Designing a minibinder against the auto-transporter adhesin head GIN domain-containing protein from Chitinophagaceae

Target sequence: MKKQILLFIACFTGAMAFAQNAAKELFSNNSSRIAVNERAVNNLFSTTKGQTANLFLEGIGQLEILVNMNEWNEEKVRTIGGKLKGMEDAIITITQMDQPGSLIYEGSIISARKNSAFKITTSNGQVFFEKTEKDKIIVTD

Starting binder sequence: MKKFKRLRELFEDDFDFIWYYLEVAQHLLRYKGSKKREEIRERLRKAMEIADYLMNGGPEGFSEKEVEDIIDELKSEIDDLWKLIKKL

The predicted pose of the binder on its target:
């Protein structure tokens, strides 16, 4: 019964392109790839649910994150989720994965009314925030 | 009445947490590196697209009950996907 509702909405997702708000400061004028200090990202995970954390992105400024999720998903996998203060419906999600010899971070910043997004990745021990499109956040490869 | 704004206010936390858990599922799937991940990846993709659609206002013709049912269905799919991923 409920399968038909889910399938119906899936058929409509490709046709429901809403007007994009390109005017937001976070997504409008920035480098395509921003390096972020790994320790600054790690420190976010010390933030208790309900508290605000800060993260500096060169070229954008300070993000104020109201953390509303901080959970261990597995023994070596932890995730924070939060709302960006002053950003229209933007949320940030970062998963920290503890692998031998390194910490790997993956995540995103997305906004409900924008196709623009940030993808968060780790390469050679360095964390990057890369401006991208929301389709490229939604599961690829 | 402003139905979309009302629905967003009623289900705001559900939208955030649905997205968070779908993101986590994606990351866990990549971390596990299983050869069975292609089917799970496609189900994740569809769930994330539906979640994004709801967060962008969805069809305004849906009642509160209909939105609640879709959210429950997404939560059920997320639970199923997490069970599959944890077995990898």
């Amino acid at each position: 019964m409920k399968k038909q509702i889910l399938l119906f909405i899936a058929c409509f997702t490709g046709a429901m392109a809403f007007a994009q708000n390109a005017a937001k400061e976070l997504f409008s004028n920035n480098s395509s790839r921003i390096a972020v200090n790994e320790r600054a990202v790690n420190n976010l995970f010390s933030t208790t649910k309900g508290q605000t954390a800060n993260l500096f992105l060169e070229g954008i400024g300070q993000l104020e994150i109201l953390v509303n999720m901080n959970e261990w998903n597995e023994e070596k996998v932890r995730t924070i989720g939060g709302k960006l203060k002053g950003m229209e419906d933007a949320i940030i999600t970062i998963t920290q994965m503890d692998q031998p010899g390194s910490l790997i971070y993956e995540g995103s910043i997305i906004s409900a009314r924008k196709n623009s997004a940030f993808k968060i990745t780790t390469s050679n021990g360095q964390v990057f925030f890369e401006k991208t499109e929301k389709d490229k956040i939604i599961v690829t490869d | 009445m402003k139905k979309f704004k009302r629905l967003r206010e009623l289900f705001e936390d559900d939208f955030d947490f649905i997205w968070y858990y779908l993101e986590v599922a994606q990351h866990l799937l990549r971390y596990k590196g299983s050869k069975k991940r292609e089917e799970i990846r496609e189900r994740l993709r569809k769930a994330m697209e539906i979640a994004d659609y709801l967060m962008n206002g969805g069809p305004e013709g849906f009642s509160e009950k209909e939105v609640e049912d879709i959210i429950d269905e997404l939560k059920s799919e997320i639970d199923d996907l997490w069970k599959l991923i944890k077995k990898l």

All structures and binding outcomes described here came from computational prediction, and none was measured.

The first variant, F17->S/R45->V/E49->V/F62->T, had lower predicted affinity than the starting design, which remained the baseline. In the binder's first helix, F17 had rested against target N68 and M69, and serine kept no steady contact. The valines in the second helix only grazed the target, while loop position 62 stayed off the interface. Losing the aromatic ring was a plausible cause, although the substitutions were not tested separately.

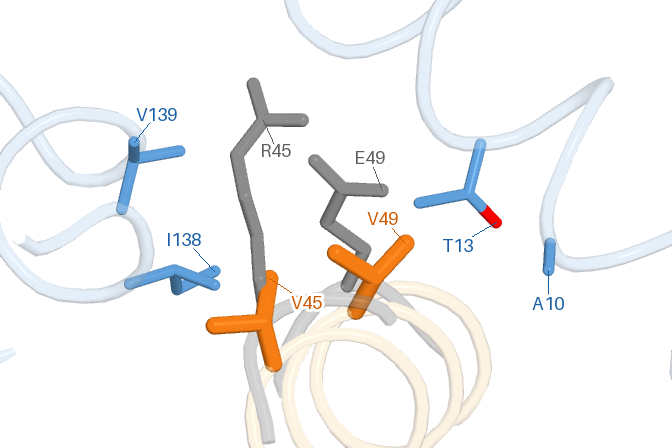
Binder substitutions E49->V and R45->V near target A10, T13, I138 and V139, with old side chains in gray, new ones in orange and target residues in blue. These views use one predicted model apiece and draw its polar contacts as dashes; a bond that most other predictions lack is treated as absent in the text.

With E23->K/R30->E, predicted affinity was lower. In the first helix, E23 had touched target T93 and hydrogen-bonded to S108, whereas lysine bonded to the target backbone at I137. R30 had formed a salt bridge with target E106, so glutamate there probably turned attraction into repulsion.

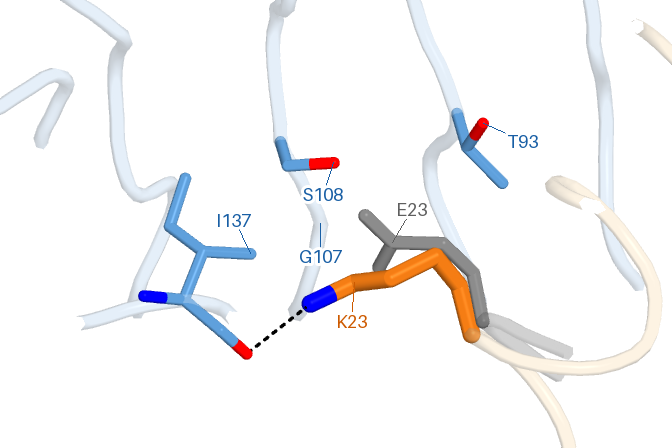
Binder E23->K with target T93, S108 and I137.

E23->D/R45->E left predicted affinity about the same, and the baseline was kept. Aspartate preserved the contact with target T93 and the hydrogen bond to S108, suggesting that a shorter acid could do the same job. Binder position 45 only skimmed the target with either charge.

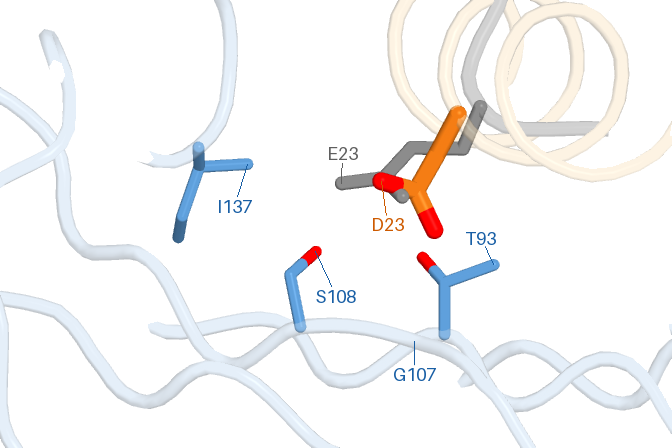
Binder E23->D beside target T93 and S108.

N56->V/E73->L also made little difference to predicted affinity and was not adopted. Binder N56, in the second helix, had only brushed target A112, R113 and K134, and binder E73, in the third, had scarcely reached target K3. Neither seemed to have much to lose.

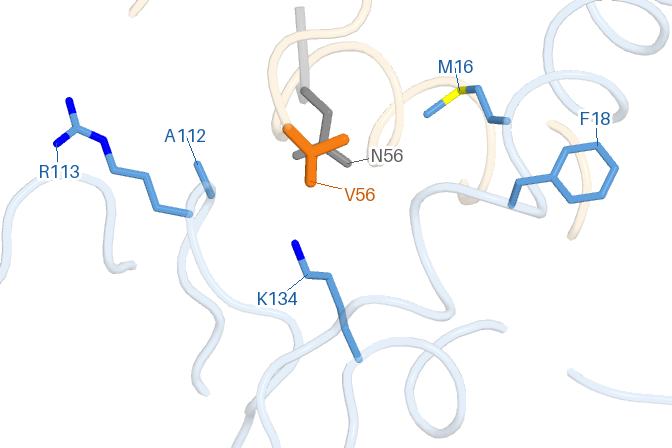
Binder N56->V near target A112, R113 and K134.

Predicted affinity was much lower for F17->S/H27->P. Serine again gave up the packing on target N68 and M69. Proline still touched target T95, M97 and E106, as histidine had, so the contacts at that position did not explain the size of the drop. Proline lacks a backbone amide hydrogen and may have strained the binder's first helix.

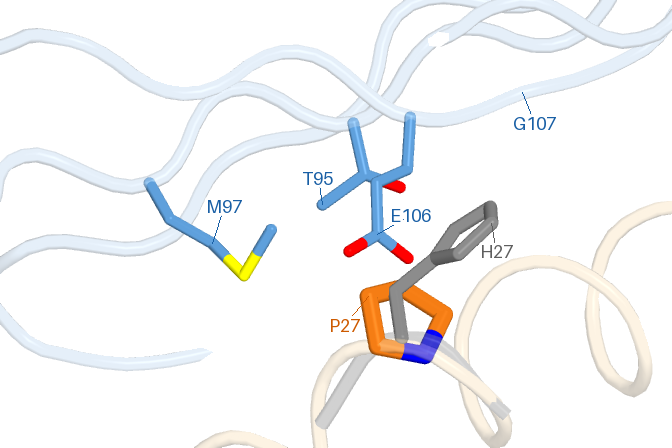
Binder H27->P beside target T95, M97 and E106.

The variant E23->G/Q26->H had lower predicted affinity. Glycine lost the hydrogen bond to target S108 and hardly reached T93. Histidine kept glutamine's bond to the backbone of target I137 but packed against that residue instead of V139. Binder F17 also came away from target N68 and M69, so the cost may have extended along the first helix.

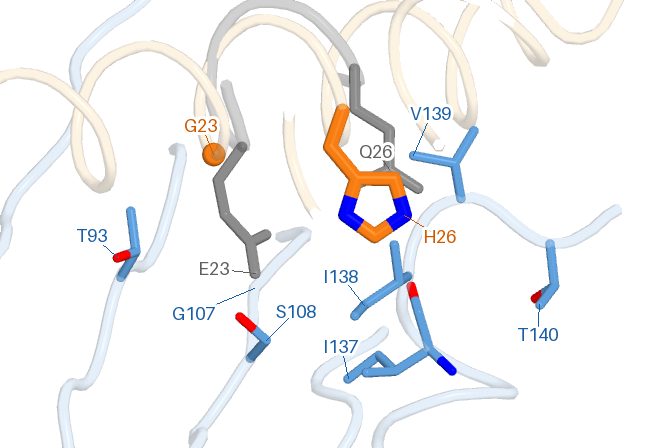
Binder Q26->H and E23->G with target T93, S108, I137 and V139.

For V24->Q/L28->K/I50->M/W82->S, predicted affinity was far lower. In the first helix, glutamine hydrogen-bonded to target N73 and T79, where valine had packed, and lysine replaced leucine's packing on target E74 with a salt bridge. Binder position 50 lost target L6, and position 82, in the third helix, lost target N73. The binder also shifted, suggesting that the new polar bonds came at the expense of overall fit.

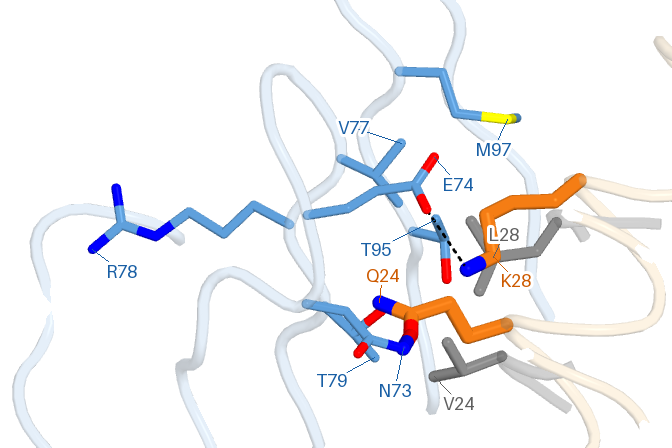
Binder V24->Q and L28->K near target N73, E74, V77 and T79.

Predicted affinity was essentially unchanged by E12->K/K86->L, and the baseline stood. The first helix lost the salt bridge from E12 to target K83, and the third lost the hydrogen bond from K86 to the backbone of target N73. Both appeared dispensable, perhaps because exposed polar groups are readily satisfied by water.

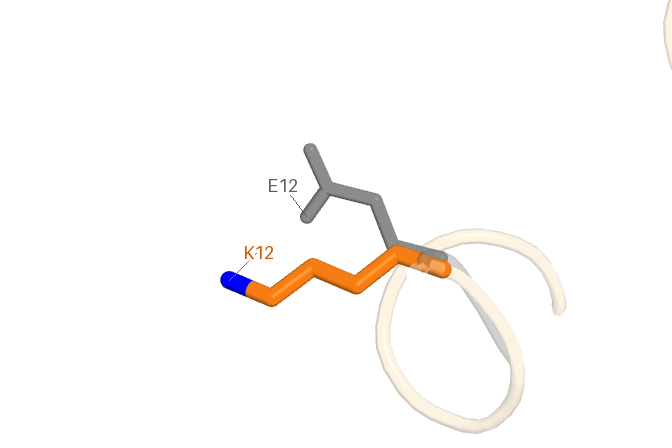
Binder E12->K, with the old binder laid onto the new pose and no target residue close enough to be drawn.

F17->Y/Y31->E gave much lower predicted affinity. Tyrosine at 17 added hydrogen bonds to target K49 and the N68 backbone but no longer packed on M69. Further along the helix, Y31 had covered target V77, M97 and Q99, while glutamate made only a hydrogen bond to Q99. Binder K32 also lost its salt bridge to target E74. The new bonds apparently could not replace the nonpolar contact.

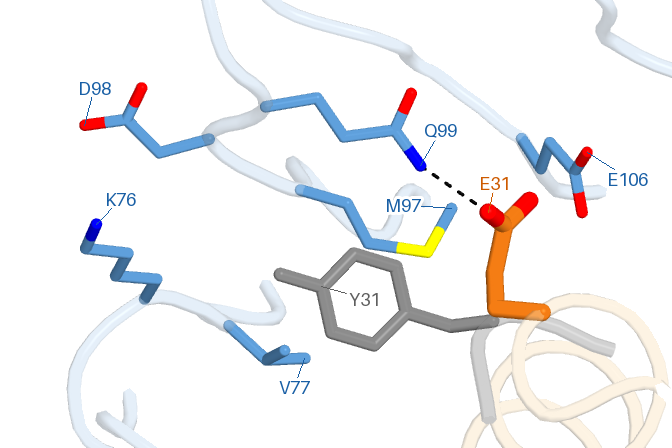
Binder Y31->E near target V77, M97 and Q99.

Y20->R/L28->F lowered predicted affinity. Binder Y20 had lain across target M69, G81, I91 and T93 and hydrogen-bonded to N68 and the G82 backbone. Arginine kept most of this, and phenylalanine kept leucine's contacts with target E74 and V77. However, binder F17 and Y21 lost packing nearby, hinting that the neighboring rings fitted less well.

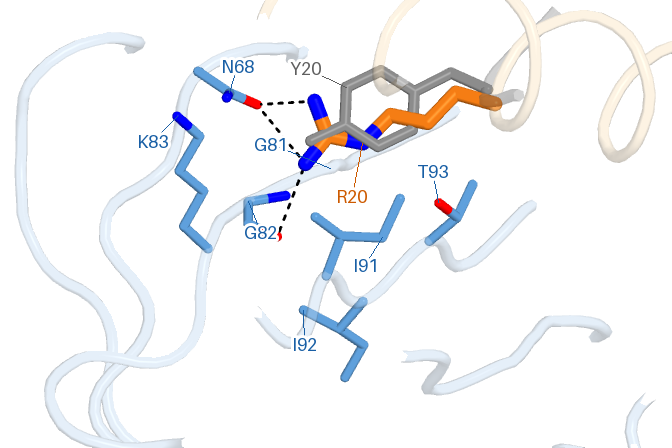
Binder Y20->R among target N68, G81, G82, I91 and T93.

Predicted affinity was far lower with H27->D/M55->V. Aspartate hydrogen-bonded to target T95 but lost histidine's packing on M97 and E106, and it placed a negative charge near E106. In the second helix, valine settled against target A112, which methionine had only grazed. The lost packing and charge repulsion at binder position 27 seemed the likelier explanation.

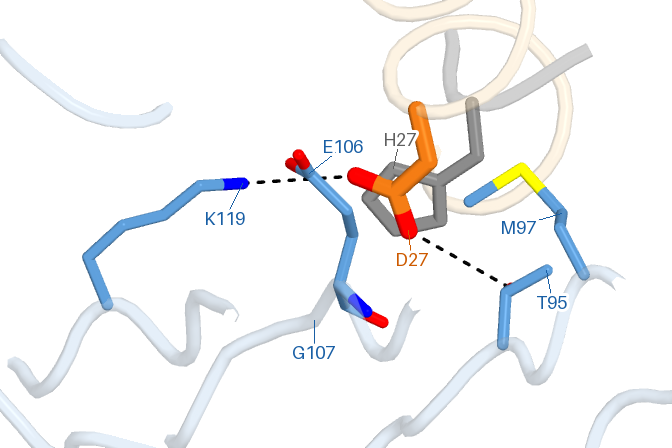
Binder H27->D near target T95, M97 and E106.

L44->R/E49->L/Y53->K/K86->L had lower predicted affinity. In the second helix, arginine exchanged leucine's packing on target V139 for a bond to its backbone, and positions 49 and 53 lost target I138 and I9, respectively. Leucine at 86, tolerated earlier, now touched target E71, and the binder moved on the surface. Weaker packing by the second helix may have been responsible.

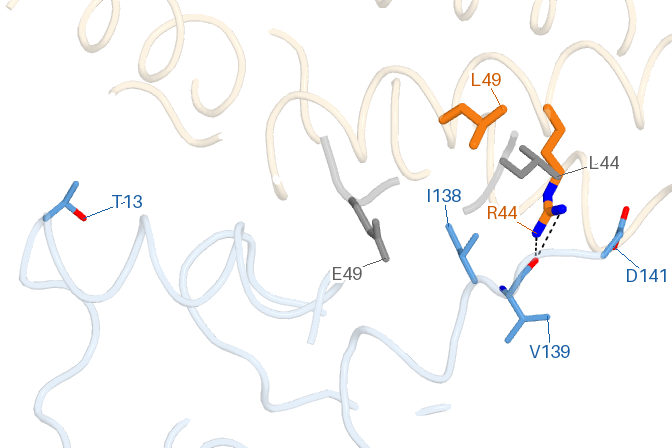
Binder L44->R and E49->L near target I138, V139 and D141.

M55->W/K86->R left predicted affinity about level and was not carried forward. Like methionine, tryptophan made only glancing contact near target A112, so its bulk found little use. Arginine lost the bond to the backbone of target N73, again suggesting that the binder did not depend on it.

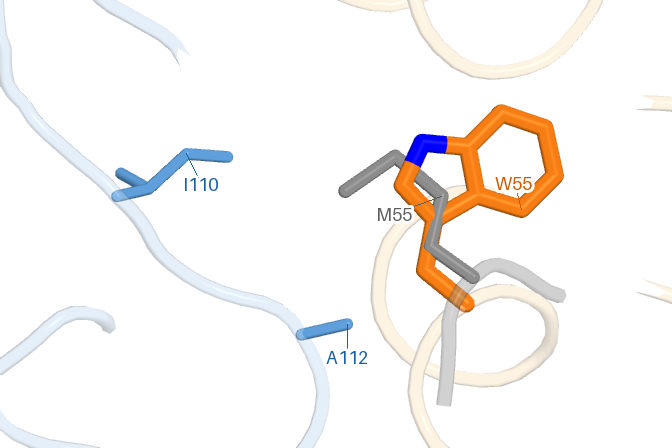
Binder M55->W near target I110 and A112.

With V24->G/R45->K, predicted affinity was higher, and this variant became the baseline. Valine had packed on target N73 and T79, whereas glycine's backbone hydrogen-bonded to N73. Lysine packed on target V139, which arginine had only brushed. Binder D16 and Y20 gained contacts with target I91 and G82, respectively. Removing the valine side chain may have let the first helix sit closer, though either substitution could have contributed.

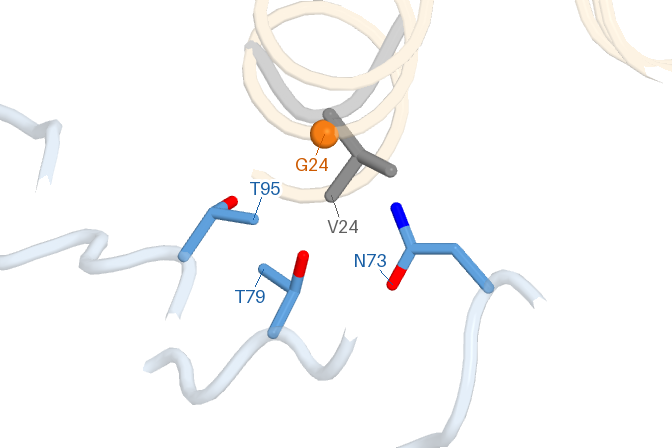
Binder V24->G beside target N73, T79 and T95.

Against this new baseline, W19->N/Y21->W had much lower predicted affinity. In the first helix, W19 had spanned target I91 and I110, but asparagine reached only I91. Tryptophan at 21 still packed on target M69 and E71 but lacked tyrosine's hydrogen bond to E71. The binder shifted, and its R30 came near the like-charged target K119. The original rings may have helped hold the helix in place.

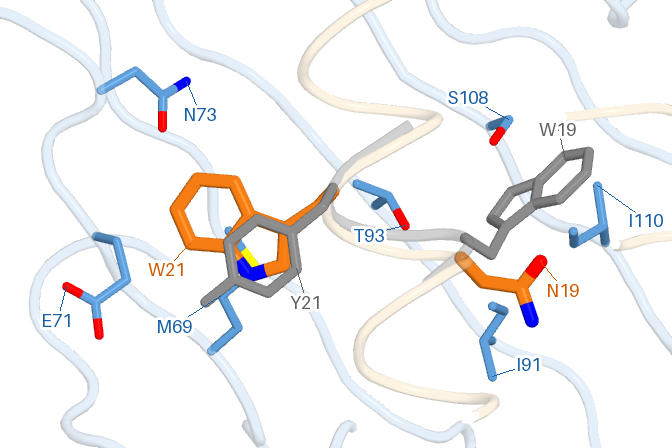
Binder Y21->W and W19->N with target M69, E71, I91 and I110.

Predicted affinity was higher for E12->Q/Q26->R/K35->M/W82->F, which became the baseline in turn. Glutamine gave up the salt bridge to target K83 but removed a negative charge close to target D89. Methionine, in the loop after the first helix, packed on target D141, where lysine had made no steady contact. Arginine kept the bond to the backbone of target I137, and phenylalanine kept the packing on target N73. Reduced repulsion and the added loop contact were both plausible contributors.

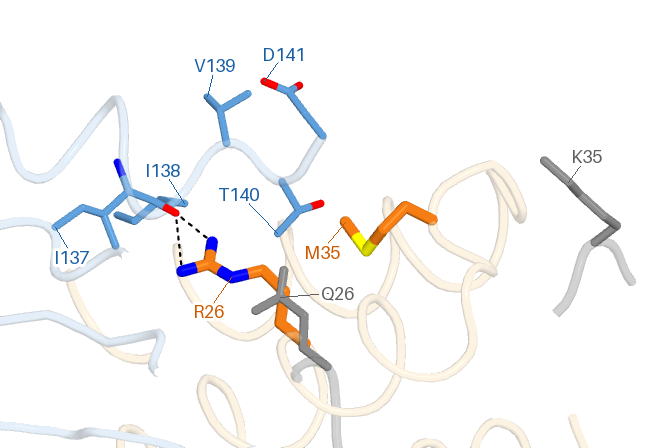
Binder Q26->R and K35->M near target I137, V139 and D141.

W19->Q/Y31->S/R41->I/Y53->M gave far lower predicted affinity, and the variant could not be placed reliably on the target, leaving its contacts unknown. In the baseline, W19 had packed on target I91, I110 and I138, Y31 on V77, M97 and Q99, and Y53 on F12 and M16, while R41 scarcely touched D141. Removing these aromatic side chains together probably cost too much packing.

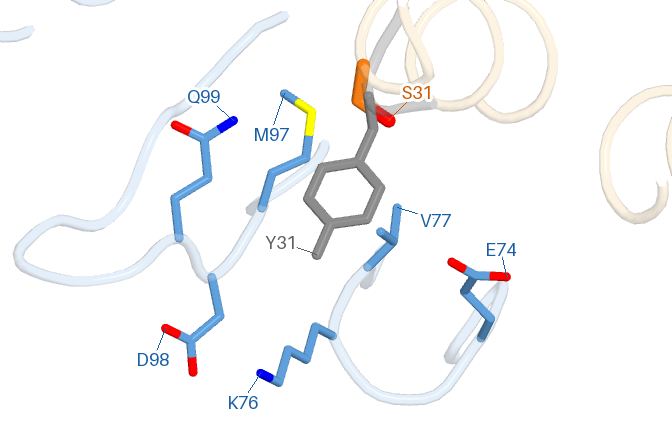
Binder Y31->S near target V77, M97 and Q99, with the variant laid onto the earlier design's pose.

The best design overall carried E12->Q/V24->G/Q26->R/K35->M/R45->K/W82->F. Its predicted affinity was much higher than that of the starting design, and its interface was modelled with confidence.

Final binder sequence: MKKFKRLRELFQDDFDFIWYYLEGARHLLRYKGSMKREEIRERLKKAMEIADYLMNGGPEGFSEKEVEDIIDELKSEIDDLFKLIKKL

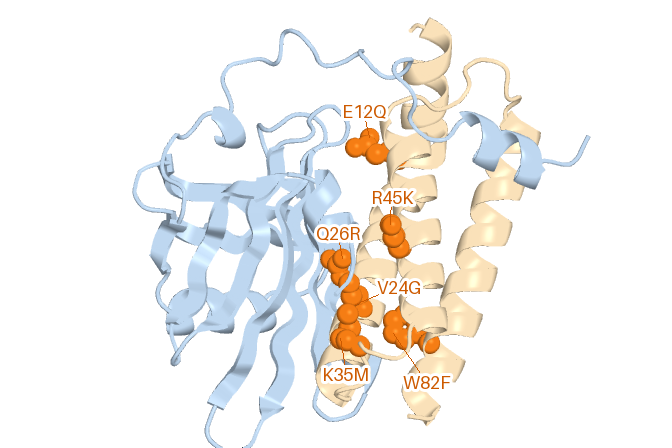
The whole final complex, with the target in pale blue, the binder in pale orange and side chains that differ from the start as orange spheres.

Overall, the predictions favored a first helix that laid rings across the target's strands: F17 on target N68 and M69, W19 on I91 and I110, Y20 between N68 and T93, Y21 on M69 and E71, H27 on T95 and E106, and Y31 on V77, M97 and Q99. Every variant that replaced one of these had lower predicted affinity, although each contained other substitutions too. On the same helix, the predictions favored an acid at 23 for target S108, a positive charge at 30 for target E106, and glycine at 24 near target N73.

Support came from the second helix, with binder K45 on target V139, M48 on I138, D52 paired with K134 and Y53 on F12 and M16, and from the loop's M35 on target D141. Binder positions 12, 45, 55, 56, 73 and 86 tolerated change. The predictions argued against acids facing target E106, proline within the first helix, and trading nonpolar packing for extra hydrogen bonds or salt bridges.